# Side-chain replacements in a minibinder against elongation factor Tu

The starting design was a helical minibinder of 83 residues, modelled with its second and third helices against elongation factor Tu from Eubacteriales. The target sequence may represent a single domain of that protein.

Target sequence: MLEFVADIYLYEENGGAMKGDGWSGMMPQLNMDGKFVMSKILANKPLKKGEWHEVIIQLPYGDKFEYIKETIKEGYEFKLNFGGKILGIGRVKLM

Starting design: MSEEELERKRRELIRELREVAEEAEAGNVTPELALELSNIYQRVATLFGADAEPIQRALQRNHEEANAESVSEFARLLIEHLQ

Predicted structure:
């Protein structure tokens, strides 16, 4: 498992990807330069849309792939998808 | 996208999912296979939706642990969804 801290922003207008706010334990896909990696988001509060949140992201197989480990570094920017629709964006903060 | 192109992509996705299911059932579950399934799921969800509860539950099982049963089940649920 690869685990890191990120800042994420969930779009208020997300094309119907999610009707309500985000929640701890939700499992969006992280779009890593066109590769979609399953993820889990951990937070200590509901993830209100339209705001930035500091969260922990887990990639269950992230440590098995050198290119993922080489890409997931402080400052890396990524997109999030939920149910096949764009949910928001994020940036790696801490490893 | 035309209906003809969409139907071609549907058939291609089914073919890819069948191969993933067969690999998993043969015991060849690797991190690479799990990643491939994740990318196929994204394409299915984008083109045809994937909000059904059984599919989302299978997605969660594959996040927790990808094994022969969970990978095969997820792939075959996606095939059923596309048919």
């Amino acid at each position: 498992m690869l685990e890191f801290v990120a800042d994420i922003y969930l779009y208020e207008e997300n094309g119907g990807a999610m009707k309500g706010d985000g929640w701890s334990g939700m499992m969006p896909q992280l779009n890593m330069d066109g590769k979609f990696v399953m993820s889990k988001i951990l937070a200590n509060k509901p993830l209100k849309k339209g705001e930035w949140h500091e969260v922990i992201i887990q990639l269950p197989y992230g440590d098995k792939f050198e290119y993922i480990k080489e890409t997931i570094k402080e400052g890396y920017e990524f997109k999030l998808n939920f149910g096949g629709k764009i949910l928001g964006i994020g940036r790696v903060k801490l490893m | 996208m035309s209906e003809e192109e969409l139907e071609r992509k549907r058939r291609e996705l089914i073919r890819e999912l069948r191969e993933v299911a067969e690999e998993a059932e043969a015991g060849n579950v690797t991190p690479e296979l799990a990643l491939e399934l994740s990318n196929i799921y994204q394409r299915v969800a984008t083109l045809f939706g994937a909000d059904a509860e059984p599919i989302q539950r299978a997605l969660q099982r594959n996040h927790e642990e990808a094994n022969a049963e969970s990978v095969s089940e997820f792939a075959r649920l996606l095939i059923e969804h596309l048919q």

On the binder's second helix, Pro31, Glu32 and Leu35 gathered around target Phe65. Further along, Ser38 and Asn39 hydrogen-bonded to the backbone of target Phe36, while Ser38 and Tyr41 met target Gln29. From the third helix, Leu59 reached target Met38, and Gln60 and His63 lay against target Met27.

All structures and changes in binding described here were computed, and none was measured. Each design was compared with the parent sequence, meaning the best one found up to that point.

## His63 to Phe

Replacing His63 with Phe in the binder's third helix was predicted to strengthen binding. The histidine had rested against target Met27, Ser39, Lys40 and Pro60. Phenylalanine kept these neighbours and added Met38 and Gln58, although binder Ser38 lost its packing against Met38. A nonpolar side chain probably suited the methionines and proline better than a polar ring. The replacement was carried forward.

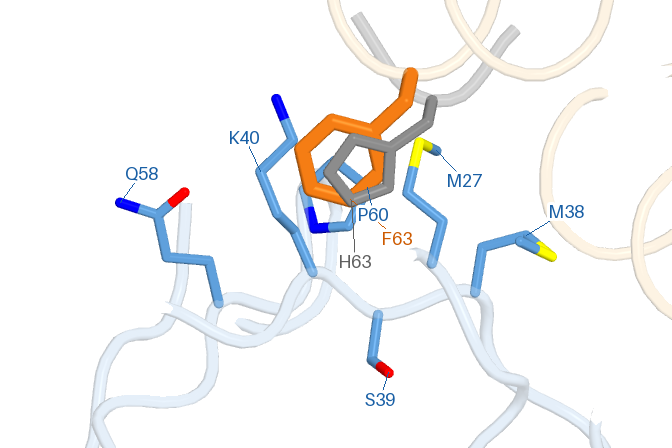
His63 to Phe, with the old side chain in gray, the new one in orange, and target Met27, Met38, Ser39, Lys40, Gln58 and Pro60 in blue. These views use one predicted model apiece and draw its polar contacts as dashes; only those that persist from model to model count as bonds in the text.

## Ser38 to Leu

Predicted binding was essentially unchanged when Ser38, in the second helix, became Leu. Serine's hydrogen bonds to target Gln29 and the backbone of Phe36 and Met38 gave way to nonpolar contact with Met38, Pro60 and Tyr61. The binder shifted, and its Tyr41, Gln42 and Thr46 lost contacts. Gains and losses may have cancelled, and the parent sequence was retained.

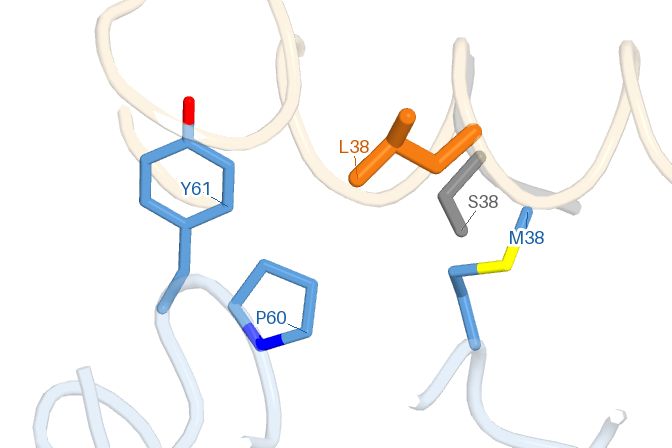
Ser38 to Leu near target Met38, Pro60 and Tyr61, with the old binder laid onto the new pose.

## Glu32 to His

Changing Glu32 to His, early in the second helix, left predicted binding about the same. Glutamate had leaned on target Phe65, which histidine only grazed, and binder Leu35 lost contact with target Val37. This suggested that the glutamate's contact contributed little. Histidine was not adopted.

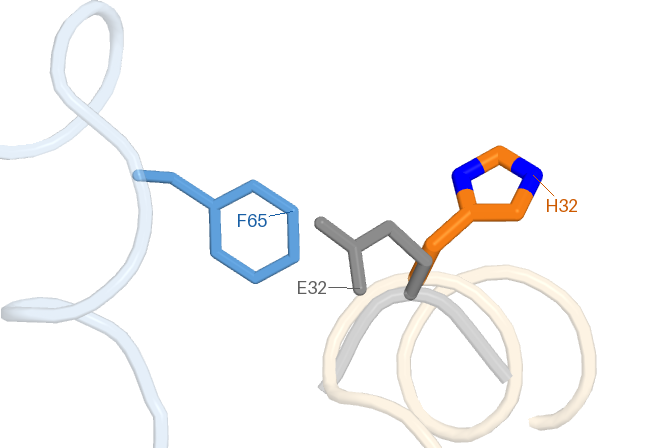
Glu32 to His beside target Phe65.

## Leu35 to Pro

The design carrying Leu35 to Pro was a far poorer predicted binder and was discarded. Leucine had covered target Val37 and Phe65, whereas the proline variant could not be placed reliably on the target. Proline lacks the backbone NH used in helical hydrogen bonding, so it may have distorted the second helix as well as removing hydrophobic contact.

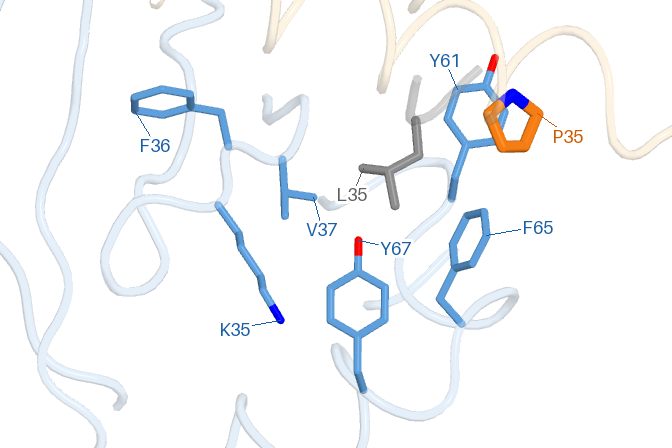
Leu35 to Pro among target Phe36, Val37, Tyr61 and Phe65.

## Ala45 to Asn

With Ala45 replaced by Asn, predicted binding was weaker, and alanine was kept. Its methyl group, late in the second helix, had sat against target Gly83. The variant's position was too uncertain to interpret, but a larger, polar side chain may fit poorly so near the backbone of a target loop.

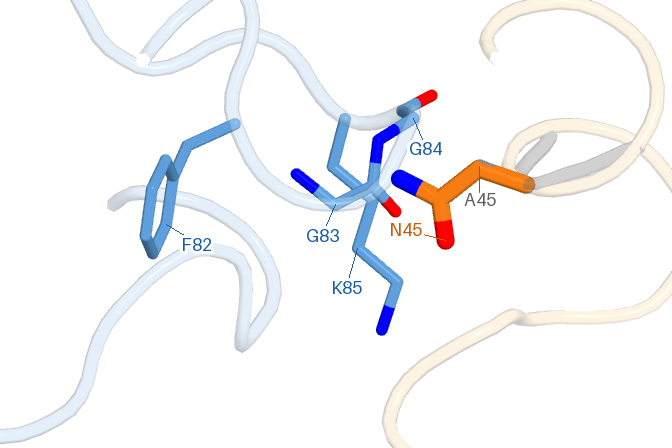
Ala45 to Asn, laid onto the earlier design's pose, near target Phe82, Gly83, Gly84 and Lys85.

## Thr46 to Asp

Replacement of the neighbouring Thr46 with Asp reduced predicted binding. Threonine had hydrogen-bonded to the backbone of target Gly84, which aspartate scarcely reached. Binder Gln42 picked up a bond to that backbone, apparently without making up the loss. A carboxylate cannot donate a hydrogen bond as a hydroxyl can, which may explain the result. Threonine was retained.

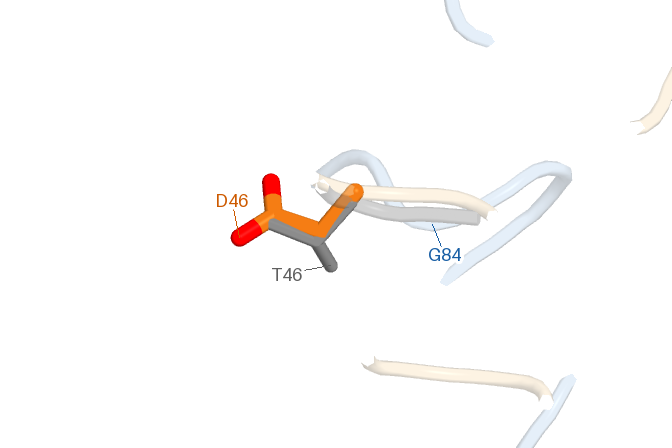
Thr46 to Asp beside target Gly84.

## Phe63 to Val

Exchanging Phe63 for Val gave a better predicted binder. Valine kept contact with target Met27, Met38 and Pro60 but gave up Ser39, Lys40 and Gln58. Meanwhile, binder Glu64 settled against target Met27 and formed a salt bridge with Lys40. The smaller side chain seemed to preserve the useful hydrophobic contacts while leaving room for this charge pair. This design became the parent sequence.

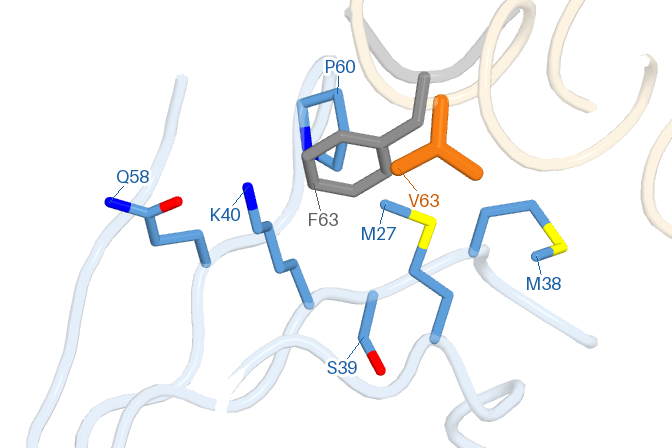
Phe63 to Val with target Met27, Met38, Ser39, Lys40, Gln58 and Pro60.

## Ala45 to Asn alongside Val63

Ala45 to Asn, repeated in the new parent sequence, was predicted to weaken binding greatly. Alanine had again adjoined target Gly83, and again the variant had no dependable placement. The change in the third helix had apparently created no room at this site, and the replacement was dropped.

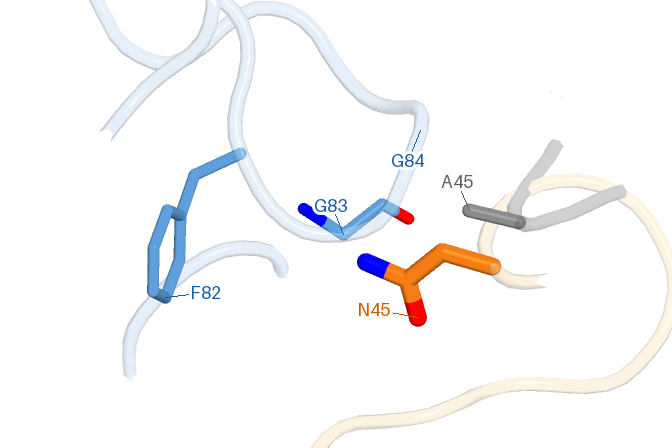
Ala45 to Asn near target Phe82, Gly83 and Gly84.

## Leu35 to Met

Predicted binding was reduced when Leu35 became Met. Both side chains touched target Val37 and Phe65, so the contacts did not explain the difference. Branched leucine may fill this hydrophobic site with less loss of freedom than flexible methionine. Leucine stayed.

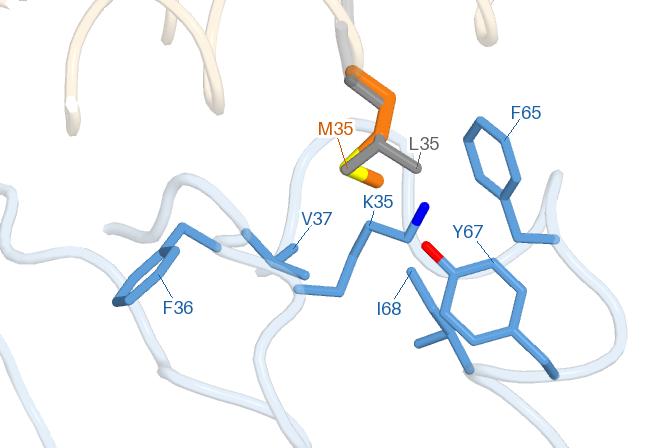
Leu35 to Met among target Val37, Phe65, Tyr67 and Ile68.

## Ser38 to Tyr

The Ser38 to Tyr design was a poorer predicted binder and was set aside. Tyrosine hydrogen-bonded to the backbone of target Met27, Pro28 and Gln29 but lacked serine's bond to Phe36. The binder moved, and although its Asn39 and Gln42 found new hydrogen bonds, both lost their packing against target Phe36, while Tyr41 parted from target Gln29. Accommodating the large ring probably cost more than the new bonds returned.

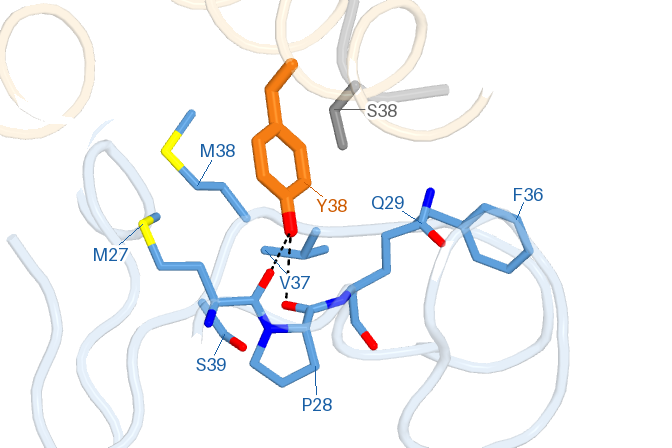
Ser38 to Tyr with target Met27, Pro28, Gln29, Phe36 and Met38.

## Gln42 to Glu

Converting Gln42 to Glu in the second helix was predicted to weaken binding. Glutamate kept the contact with target Phe36, reached Gln29 and hydrogen-bonded to Asn81. Elsewhere, binder Asn62 and Phe74 gained contacts while Leu35 and Glu64 lost some. These changes offered no clear explanation, though partly burying a negative charge may have been costly. Glutamine was kept.

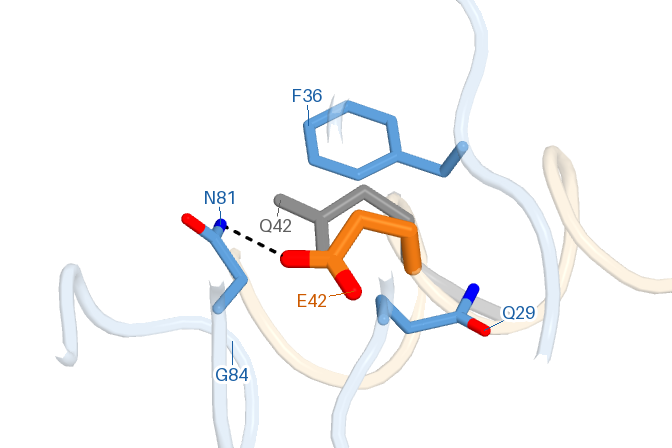
Gln42 to Glu near target Gln29, Phe36, Asn81 and Gly84.

## Tyr41 to Thr

Predicted binding was much weaker after Tyr41 was replaced by Thr. Tyrosine had extended from the second helix to lie against target Gln29, and without it the modelled complex was uncertain. A short, beta-branched side chain presumably could not supply the ring's broad surface. The design was not taken further.

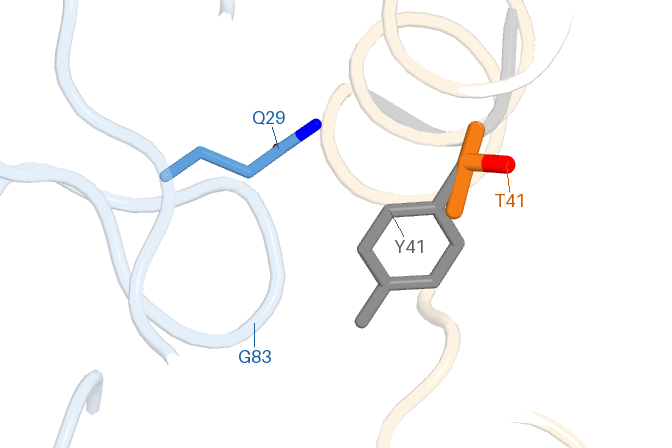
Tyr41 to Thr, laid onto the earlier design's pose, beside target Gln29 and Gly83.

## Asn39 to Met

Changing Asn39 to Met, also in the second helix, greatly reduced predicted binding. Asparagine had both touched target Phe36 and hydrogen-bonded to its backbone. Methionine lay against Lys35 and Phe36 without that bond, possibly leaving a polar group on the target strand covered but unpaired. Asparagine was retained.

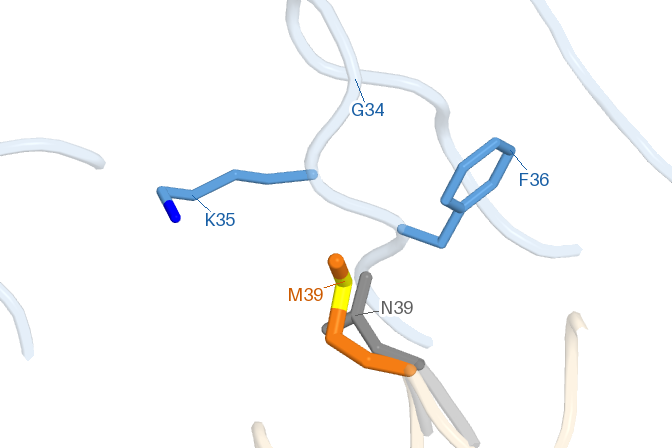
Asn39 to Met beside target Gly34, Lys35 and Phe36.

## Tyr41 to Gln

Tyr41 to Gln produced a far poorer predicted binder, which was discarded. No trustworthy arrangement emerged to show what became of the contact with target Gln29. Glutamine is longer than threonine and better suited to a helix, so the similar outcome pointed to loss of the ring as the likely cause.

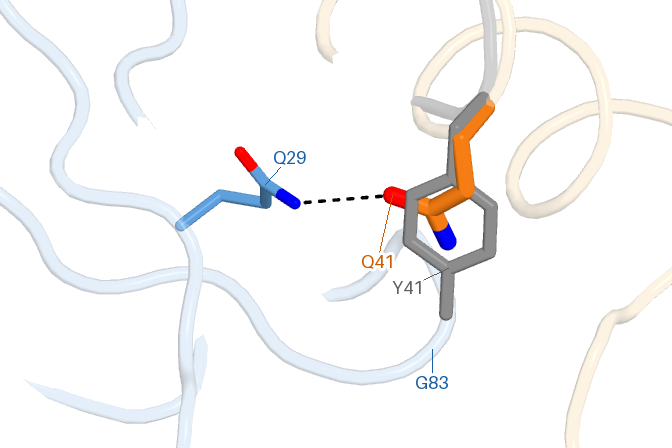
Tyr41 to Gln near target Gln29 and Gly83.

## Leu59 to Tyr

With Leu59 replaced by Tyr in the third helix, predicted binding was much stronger. Leucine had reached only target Met38. Tyrosine also met Met27, Gln29 and Phe82, and hydrogen-bonded to the backbone of Pro28. Nearby, binder Gln56 gained contact with target Phe82, and binder Asn62 with target Met38 and Tyr61, although Thr46 lost its bond to target Gly84. A ring tipped with a hydroxyl appeared well matched to a largely hydrophobic site with an accessible backbone group. This design became the parent sequence.

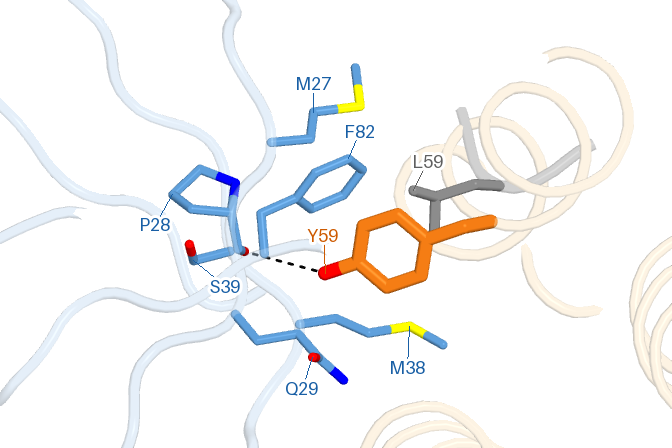
Leu59 to Tyr among target Met27, Pro28, Gln29, Met38, Ser39 and Phe82.

## Gln42 to Asn

Shortening Gln42 to Asn made no appreciable difference to predicted binding. Either amide rested against target Phe36, although binder Asn39 lost its packing there. Taken with the glutamate result, this suggested that neutrality mattered more than length. The parent sequence stood.

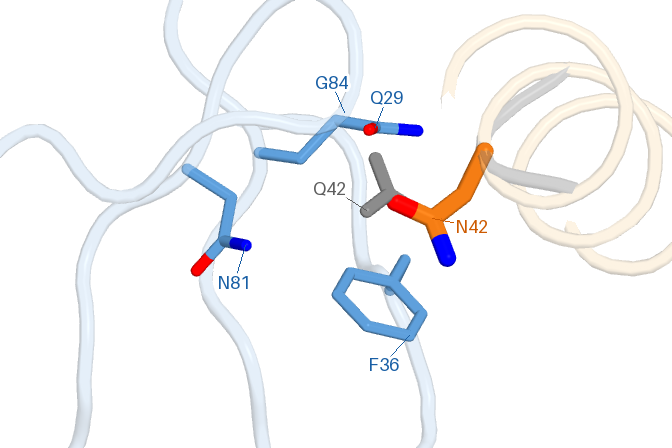
Gln42 to Asn with target Gln29, Phe36, Asn81 and Gly84.

## Tyr41 to Ile

Replacing Tyr41 with Ile was predicted to weaken binding. Isoleucine made only glancing contact with target Gln29. Binder Thr46 regained its bond to target Gly84, but Leu35 and Ala45 lost contact with target Val37 and Gly83 respectively, and Tyr59 lost its bond to target Pro28. Hydrophobic bulk alone seemed unable to stand in for the ring, and tyrosine was kept.

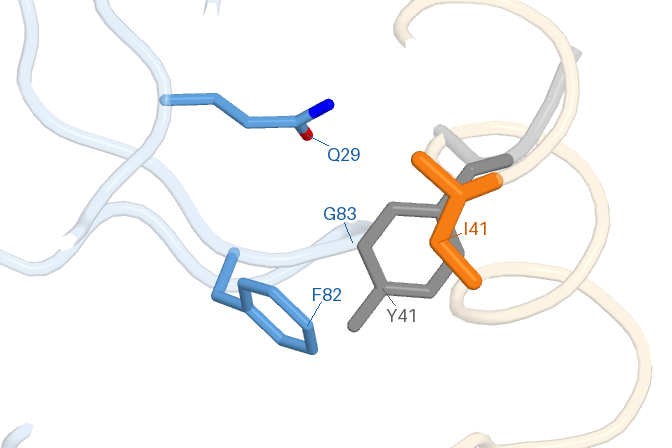
Tyr41 to Ile near target Gln29, Phe82 and Gly83.

## Ser38 to Thr

Predicted binding stayed about level when Ser38 became Thr. Threonine lay against target Phe36 and Met38 without serine's hydrogen bonds. Binder Tyr59 gained a bond to target Gln29 and Pro31 reached target Tyr61, while Asn62 lost its contacts. As with leucine, other interactions seemed to compensate for the missing bonds. The replacement was not carried forward.

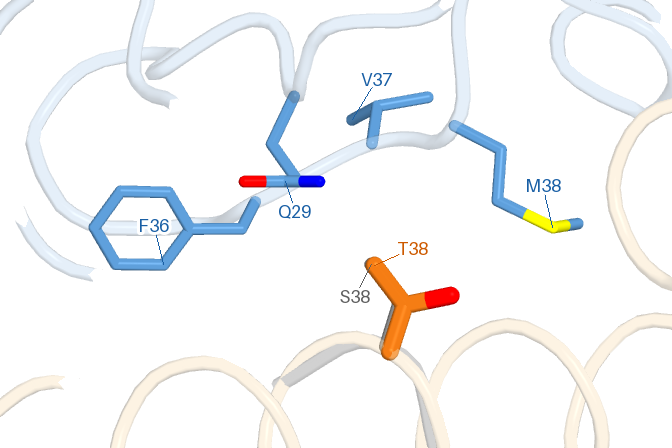
Ser38 to Thr with target Gln29, Phe36, Val37 and Met38.

## Leu59 to Tyr with His63 to Val

The best design overall combined Leu59 to Tyr with His63 to Val, the latter reached by way of Phe. It was a far better predicted binder than the starting design, and its interface was modelled with confidence.

Final design: MSEEELERKRRELIRELREVAEEAEAGNVTPELALELSNIYQRVATLFGADAEPIQRAYQRNVEEANAESVSEFARLLIEHLQ

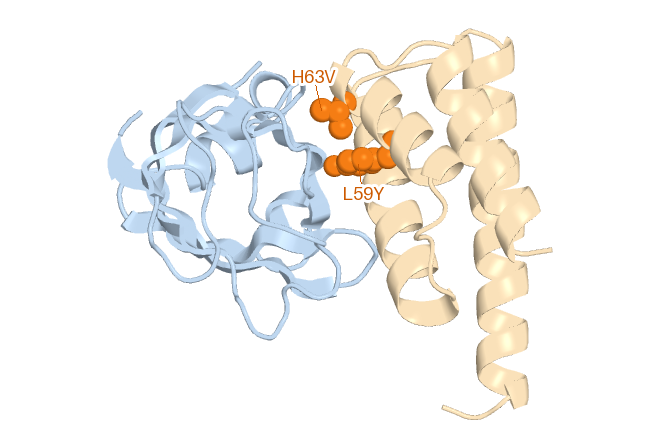
The final complex, with the target in pale blue, the binder in pale orange, and binder Tyr59 and Val63 as orange spheres.

On the binder's third helix, the predictions favoured fitting the surface around target Met27 and Met38. Position 59 did best with a tyrosine that also reached target Phe82 and the backbone of Pro28. Position 63 did best with a compact nonpolar valine, beside which Glu64 could pair with target Lys40.

On the second helix, they favoured keeping Leu35 against target Val37 and Phe65, the Asn39 amide on the backbone of target Phe36, aromatic Tyr41 against target Gln29, and small Ala45 beside target Gly83. There was more latitude at position 32, which accepted histidine, at 38, which accepted leucine or threonine, and at 42, which accepted either neutral amide. The predictions argued against proline or methionine at 35, tyrosine at 38, methionine at 39, loss of the ring at 41, asparagine at 45, and negative charge at 42 or 46.